The target is a GTPase from Pseudomonadota, possibly a single domain of it.

Target sequence: MTLTSLVLGGRAATREAAIHSRIDASQDTAIILEGLPDGRSDLDALPASPLLKIARIAPGCMHCTGNLVMRVTLNRILRDKPARLYISVANTEHLDQLRQFLTQAPYDAWLTLDDDLVCEA

Starting minibinder, 68 residues: GPNEFTEDDVYFLDYIFDYVEKNNLSREQLERIARIVERRFGPKQGWSEVRIRRIPNGRIVYELLYPQ

Folding the sequences together gives this model.
């Protein structure tokens, strides 16, 4: 089971910094970043590691454009069974639907939602 | 419509991501693959451009651009 946290609020750089401060280099960690970098990217500056996988997807509504890429990205990450997954969410208008998506089959068998990481506006 | 993705669409994109991540492709090869993905999905997804880039730490980044 992959322990999964949604990272919410602030700007893209703020959410990346929050994830960066939480990474445990001794654990397999995956990160999905919704949205293009808006300035500095602390996560892109990290050295390559076999214990760290970062994927970027463009912002999109969860019912169409982001859904296919998100499904494929999530499936590929979870096949590797990382200990930890962070999902940086840019648009919180679809947050309830994202939670339903992650807590229903097939993902309810692969991941457990932990507490959100909420960043300042 | 927005929910018209088939299992073949999912498998196709999965194979593309796998191929890109497992091979040390040149910039030109990545650009060709980006055009294939763009052509396959762009009209339906509303993507104006697909970019696939290798950043300095070796990681592949997928960028999907919209016209507006």
């Amino acid at each position: 089971m992959t322990l999964t946290s949604l990272v919410l609020g602030g700007r893209a750089a703020t959410r990346e910094a929050a994830i960066h401060s939480r990474i445990d280099a001794s654990q397999d960690t995956a990160i999905i970043l919704e949205g293009l970098p808006d300035g500095r990217s602390d996560l892109d500056a990290l050295p390559a590691s076999p214990l760290l996988k970062i994927a970027r997807i463009a912002p999109g509504c969860m019912h169409c454009t982001g859904n296919l890429v998100m499904r494929v990205t999530l499936n590929r990450i979870l096949r590797d069974k990382p200990a930890r997954l962070y999902i940086s969410v840019a648009n919180t208008e679809h947050l309830d639907q994202l939670r339903q998506f992650l807590t229903q089959a097939p993902y309810d068998a692969w991941l457990t939602l932990d507490d959100d990481l909420v960043c300042e506006a | 419509g927005p929910n018209e993705f088939t299992e073949d669409d999912v498998y196709f994109l999965d194979y593309i991501f796998d191929y890109v991540e497992k091979n040390n492709l040149s910039r030109e090869q990545l650009e060709r693959i980006a055009r294939i993905v763009e052509r396959r999905f762009g009209p339906k997804q509303g993507w104006s451009e697909v970019r696939i880039r290798r950043i300095p730490n070796g990681r592949i980044v997928y960028e999907l651009l919209y016209p507006q």

All structures and binding changes here are computed predictions, not measurements.

How does the binder substitution I55Y compare with the starting design, the current lead?

Result: It probably matches the lead in predicted binding. I55, on the binder's first strand, rests against target D44, and tyrosine does the same. Binder R59 gains a hydrogen bond to the backbone of target L46, while binder E63 leaves target L36. The larger side chain brings no evident benefit, and the lead stays.

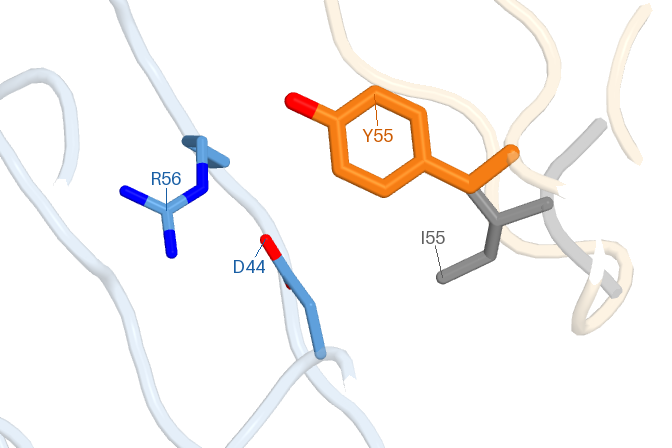
I55Y near target D44 and R56, with the old side chain gray, the new one orange and target residues blue. In every panel, a dashed line is a polar contact in that particular model; some don't hold up in repeat predictions, and the text doesn't count them.

Does D18V hurt or help binding to the target?

Result: It hurts predicted binding badly. D18, on the binder's first helix, lies against target R76 and forms a salt bridge with it. Valine has no charge to offer and is a poor helix former, either of which could matter. The variant cannot be placed on the target with confidence, so its contacts are unknown. D18 stays.

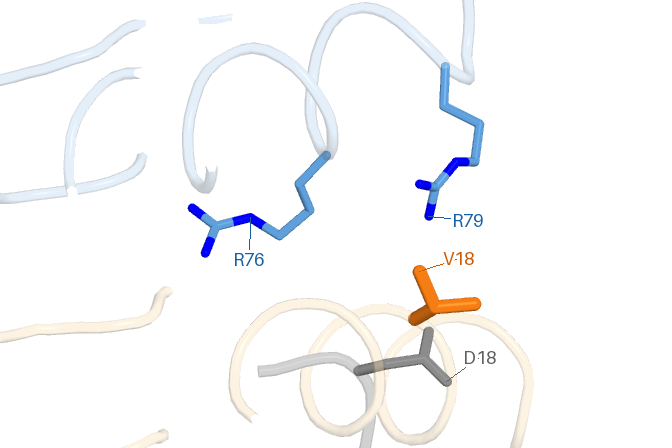
D18V with target R76 and R79.

What happens to binding in the D14A variant?

Result: It is predicted to go down. D14, also on the first helix, forms salt bridges with target R76 and R79, plus a backbone hydrogen bond to R76. Alanine still touches R76 but loses these polar links. Binder D18 picks up a bridge to R79, which apparently cannot replace a second acid beside the two arginines. The substitution is dropped.

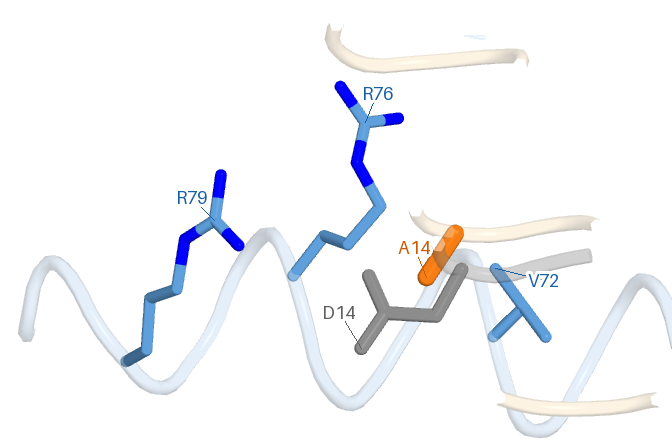
D14A with target V72, R76 and R79.

Is the Q45Y version a better binder than the current lead?

Result: No, they are predicted to be on par. Neither glutamine nor tyrosine at this site on the second helix keeps a consistent hold on the target, so the ring adds no packing of its own. Binder W47 shifts from target V69 to L68, and binder E63 loses target L36. The lead is unchanged.

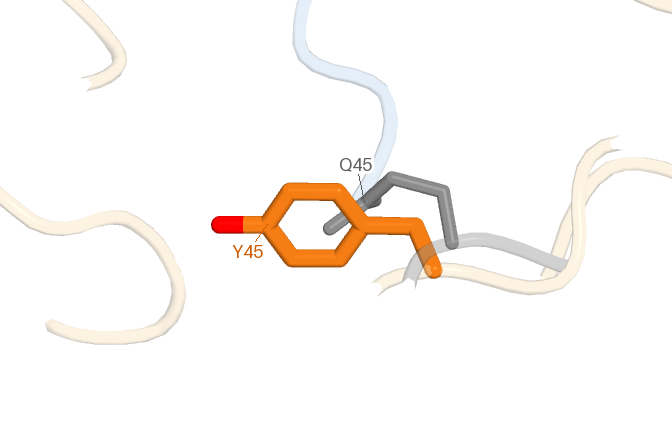
Q45Y, with the old binder overlaid on the new pose and no target residue close enough to draw.

True or false: does Y66Q weaken binding to the target?

Result: False; computed binding barely shifts. Y66, in a loop near the binder's C terminus, only grazes target P59 and G60, and glutamine makes no lasting contact. Such a marginal touch seems to contribute little. The substitution is not carried forward.

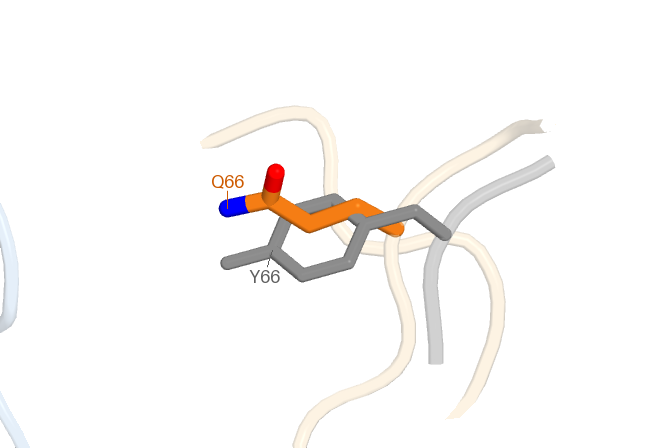
Y66Q, with the old binder superimposed on the new pose and no target residue within drawing range.

Could you check whether I55L gives the target a stronger partner than the current lead?

Result: No, an equivalent one is predicted. Leucine on the first strand only brushes target D44, where isoleucine sits snugly. With isoleucine, tyrosine and leucine all faring alike, packing against this charged residue appears to matter little. The lead keeps I55.

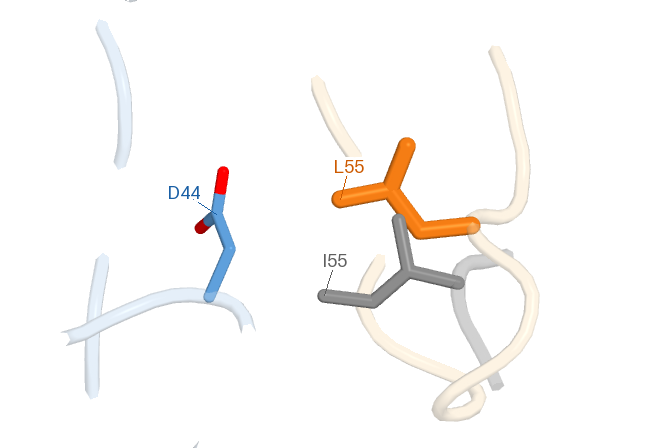
I55L beside target D44.

How does W47Y affect the binder compared with the current lead?

Result: It is expected to match the lead. Loop residue W47 leans on target V69, whereas the smaller tyrosine finds no stable contact. Binder Q45 gains a hydrogen bond to the backbone of target G66, and binder I55 leaves target D44. These changes may offset each other or may each be minor. W47 is retained.

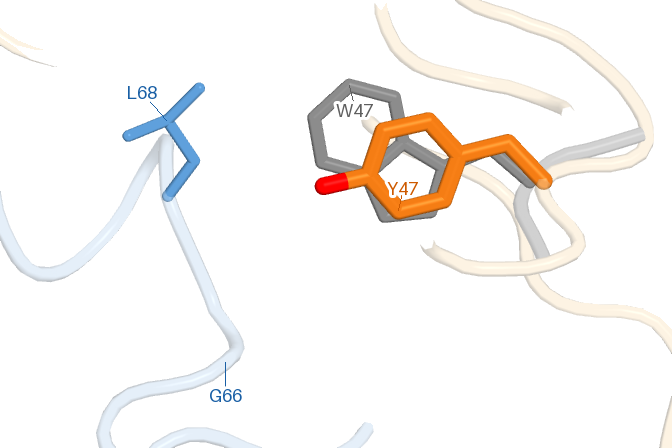
W47Y with target G66 and L68, the old binder overlaid on the new pose.

Does N3A help or hurt binding?

Result: Neither, in the prediction. Position 3 lies in the binder's N-terminal loop and has no persistent target contact as asparagine or alanine, so removing the amide breaks no steady link. Binder I55 again loses target D44 without evident cost. The lead stands.

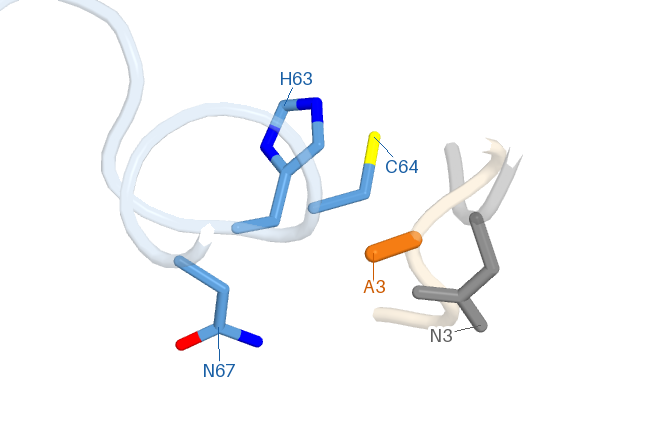
N3A with target H63, C64 and N67.

What happens to binding when the binder carries F5R?

Result: Predicted binding likely stays put. F5, in the same loop, lies on target L68. Arginine, a poor chemical match for leucine, settles on no target residue, but binder Q45 now meets L68 and may make up the difference. The substitution is not kept.

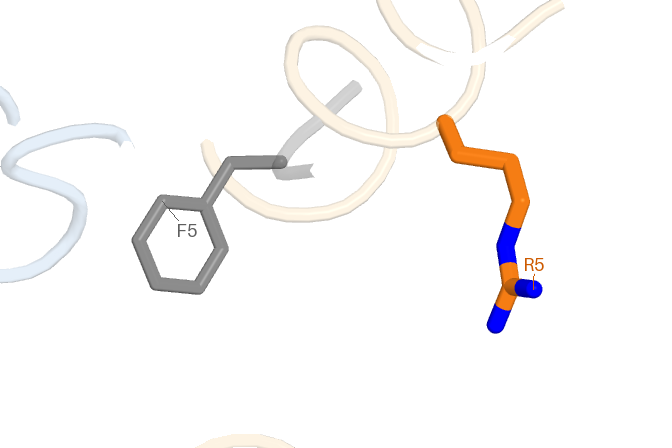
F5R, with the old binder laid over the new pose and no target residue near enough to show.

Would you check whether the L64F version binds better than the current lead?

Result: Yes, it is predicted to be the better binder. L64, on the second strand, contacts target V69. Phenylalanine keeps that contact and also reaches target A58, while binder R59 gains a hydrogen bond to the backbone of target L46. The larger ring plausibly covers this nonpolar surface more fully. The L64F variant becomes the current lead.

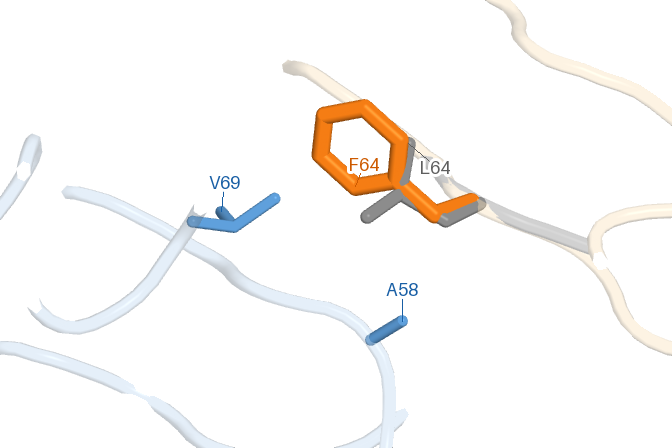
L64F with target A58 and V69.

True or false: does adding Q45E make this a weaker binder?

Result: False; modelled binding hardly moves. Glutamate on the second helix forms a hydrogen bond to target N67, where glutamine has no regular partner, but binder F64 loses target A58. A new hydrogen bond need not be a net gain, since polar groups give up water to form it. The lead keeps Q45.

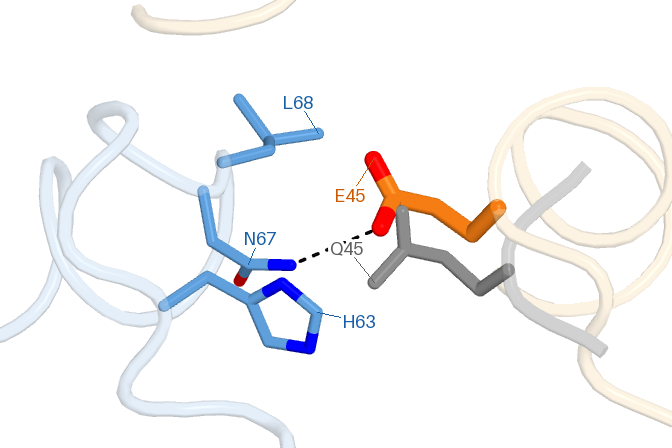
Q45E with target H63, N67 and L68.

Does E21H give the target a stronger partner than the current lead?

Result: No, a weaker one is predicted. In the lead, E21 on the first helix forms salt bridges with target K53 and R76. Histidine, shorter and mostly uncharged, only skims R76, and binder N57 loses its hydrogen bond to the backbone of target L46. The missing charge pairing is the likeliest cause. E21 stays.

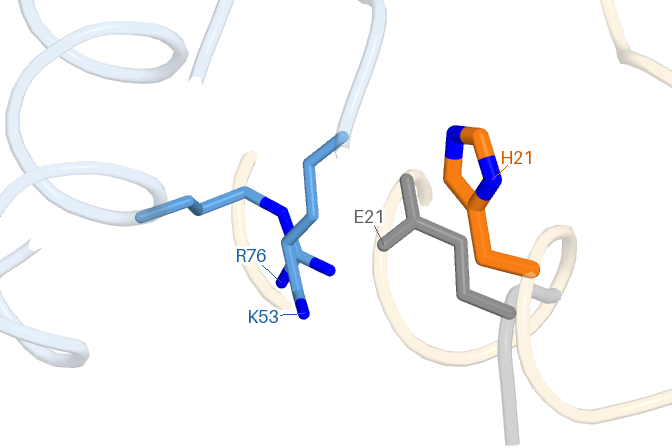
E21H with target K53 and R76.

How does the D18E variant fare against the current lead?

Result: It probably equals the lead in computed binding. Glutamate no longer nestles against target R76 as aspartate does, but it preserves the salt bridge. Set beside the large loss with valine, this suggests that an acid suits this first-helix position and that its exact length is secondary. The lead retains D18.

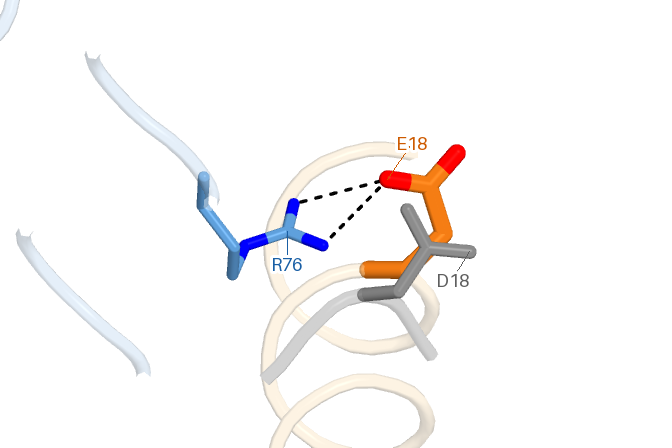
D18E beside target R76.

Does F17L hurt or help the binder's hold on the target?

Result: It hurts, according to the prediction. F17, on the first helix, spans target V72 and R76, while leucine reaches only R76. Nearby binder L13 also loses target V69. Binder Q45 gains contacts with target C64 and the T65 backbone, but these apparently do not repay the thinner packing on the target helix. F17 remains.

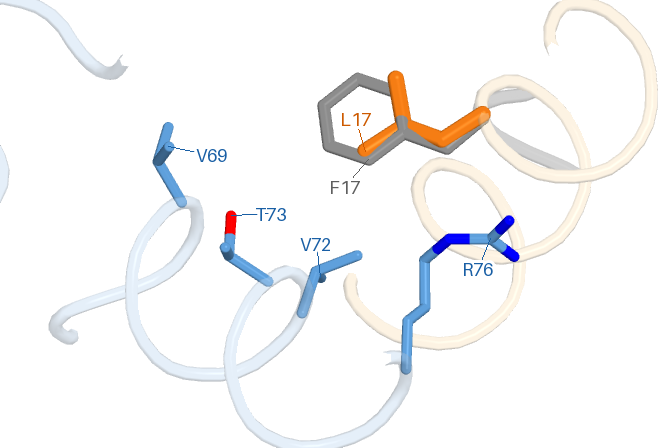
F17L with target V69, V72, T73 and R76.

What happens to binding in the F41L variant?

Result: It is expected to go up. Both phenylalanine and leucine at this second-helix position press on target L68. Elsewhere, binder E7 gains a salt bridge with target R71, and binder F64 loses target A58. The smaller side chain may let the binder settle more comfortably, though the contacts do not establish why it helps. F41L joins L64F in the current lead.

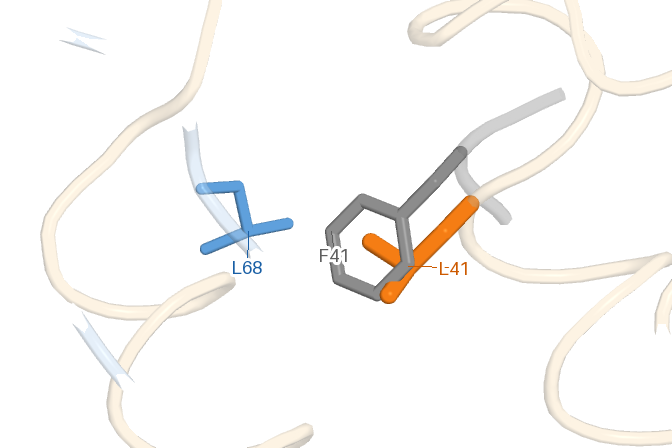
F41L beside target L68.

Is the R59L version a better binder than the current lead?

Result: No, the prediction puts them level. Leucine on the second strand preserves the contact with target I54 but cannot supply arginine's hydrogen bond to the backbone of target L46. The bridge from binder E7 to target R71 also disappears, which suggests that neither polar link is essential. R59L is not adopted.

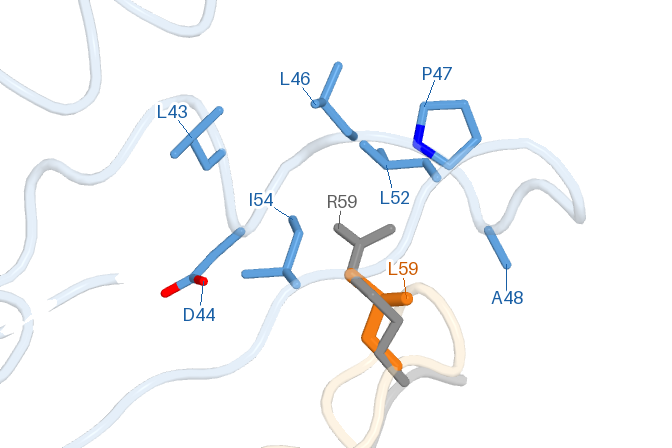
R59L with target L43, D44, L46, P47, A48, L52 and I54.

True or false: does L13F weaken binding?

Result: True, predicted binding becomes far weaker. L13, on the first helix, fits against target L68, V69 and V72 together. Phenylalanine keeps the valines but loses L68, and binder D18 no longer lies snugly against target R76, although binder F64 regains target A58. The ring is probably too bulky or too flat for this spot and disturbs the seating of the helix. L13 stays.

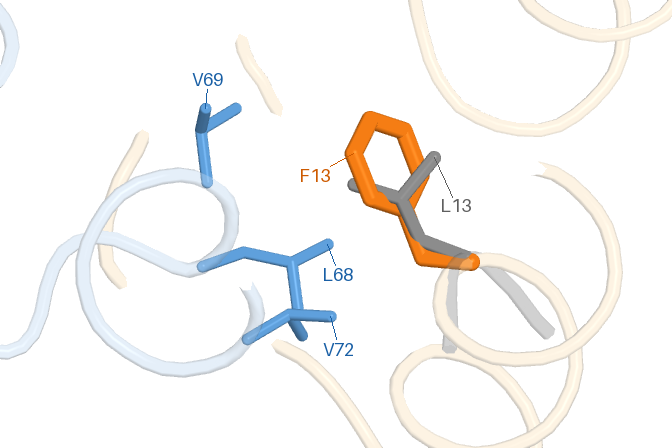
L13F with target L68, V69 and V72.

Could you check whether F5V gives the target a stronger partner than the current lead?

Result: Yes, a stronger partner is predicted. In this lead, loop residue F5 touches target G66, N67, L68 and R71, whereas valine sits against T65, G66 and L68. Binder Q45 now meets target T65 and hydrogen bonds to its backbone, binder N57 rests on target D44, and binder D9 leaves target L68. A compact nonpolar residue may fit the target loop better than a ring does. F5V is carried forward.

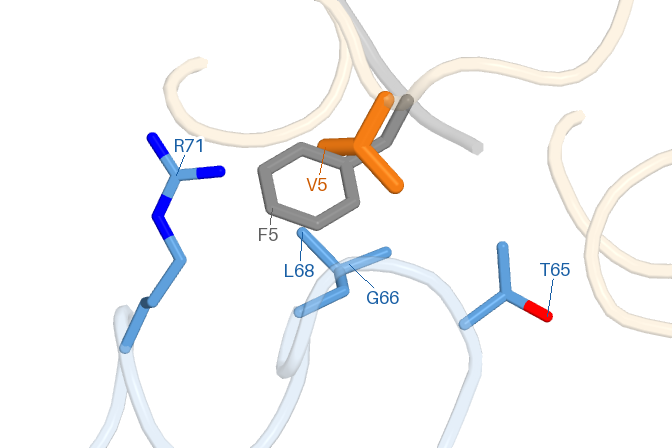
F5V with target T65, G66, L68 and R71, the old binder overlaid on the new pose.

How does F64R affect the binder compared with the current lead?

Result: It is predicted to underperform the lead. F64, on the second strand, lies against target C61 and V69, and arginine holds on to neither. Binder L65 takes up V69 and binder D9 returns to target L68, while binder N57 loses its packing on target D44. A charged side chain seems ill suited to this nonpolar patch, so F64 stays.

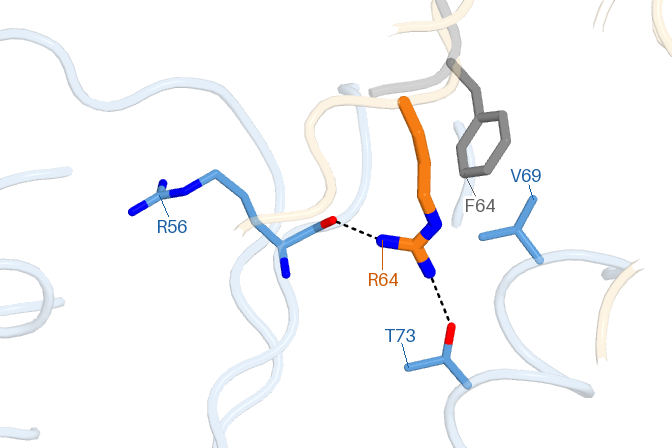
F64R with target R56, V69 and T73, the old binder superimposed on the new pose.

The best design overall carries F5V, F41L and L64F. It ranks far above the start in predicted binding, and its interface is modelled with confidence.

Final sequence: GPNEVTEDDVYFLDYIFDYVEKNNLSREQLERIARIVERRLGPKQGWSEVRIRRIPNGRIVYEFLYPQ

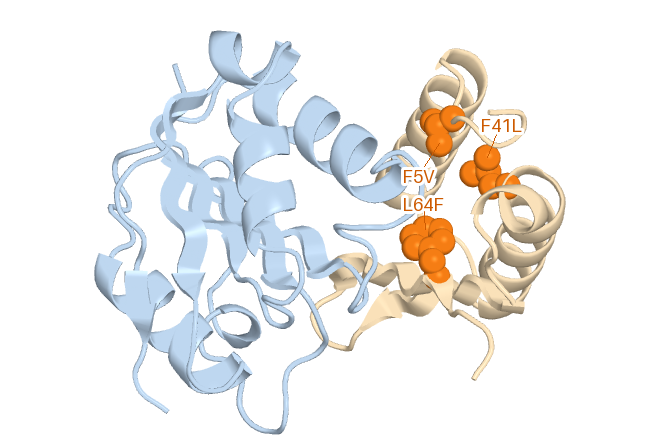
The whole final complex, with the target pale blue, the binder pale orange and the side chains changed by F5V, F41L and L64F as orange spheres.

The predictions favor a binder that covers the target's nonpolar L68, V69 and V72 while pairing acids with its R76 and R79. The binder's first helix does both jobs. L13 and F17 supply the packing, and D14, D18 and E21 supply the charge, with glutamate also tolerated at 18. Around this core, the preferred binder residues are a compact valine at 5, leucine at 41 and an aromatic ring at 64. Size has to be judged site by site: leucine beats phenylalanine at 13 and 41, while the reverse holds at 17 and 64.

The substitutions tried at binder positions 3, 45, 47, 55, 59 and 66 make little predicted difference. The changes to avoid are removing the charge at 14, 18 or 21, putting a ring at 13, shrinking 17, and placing arginine at 64.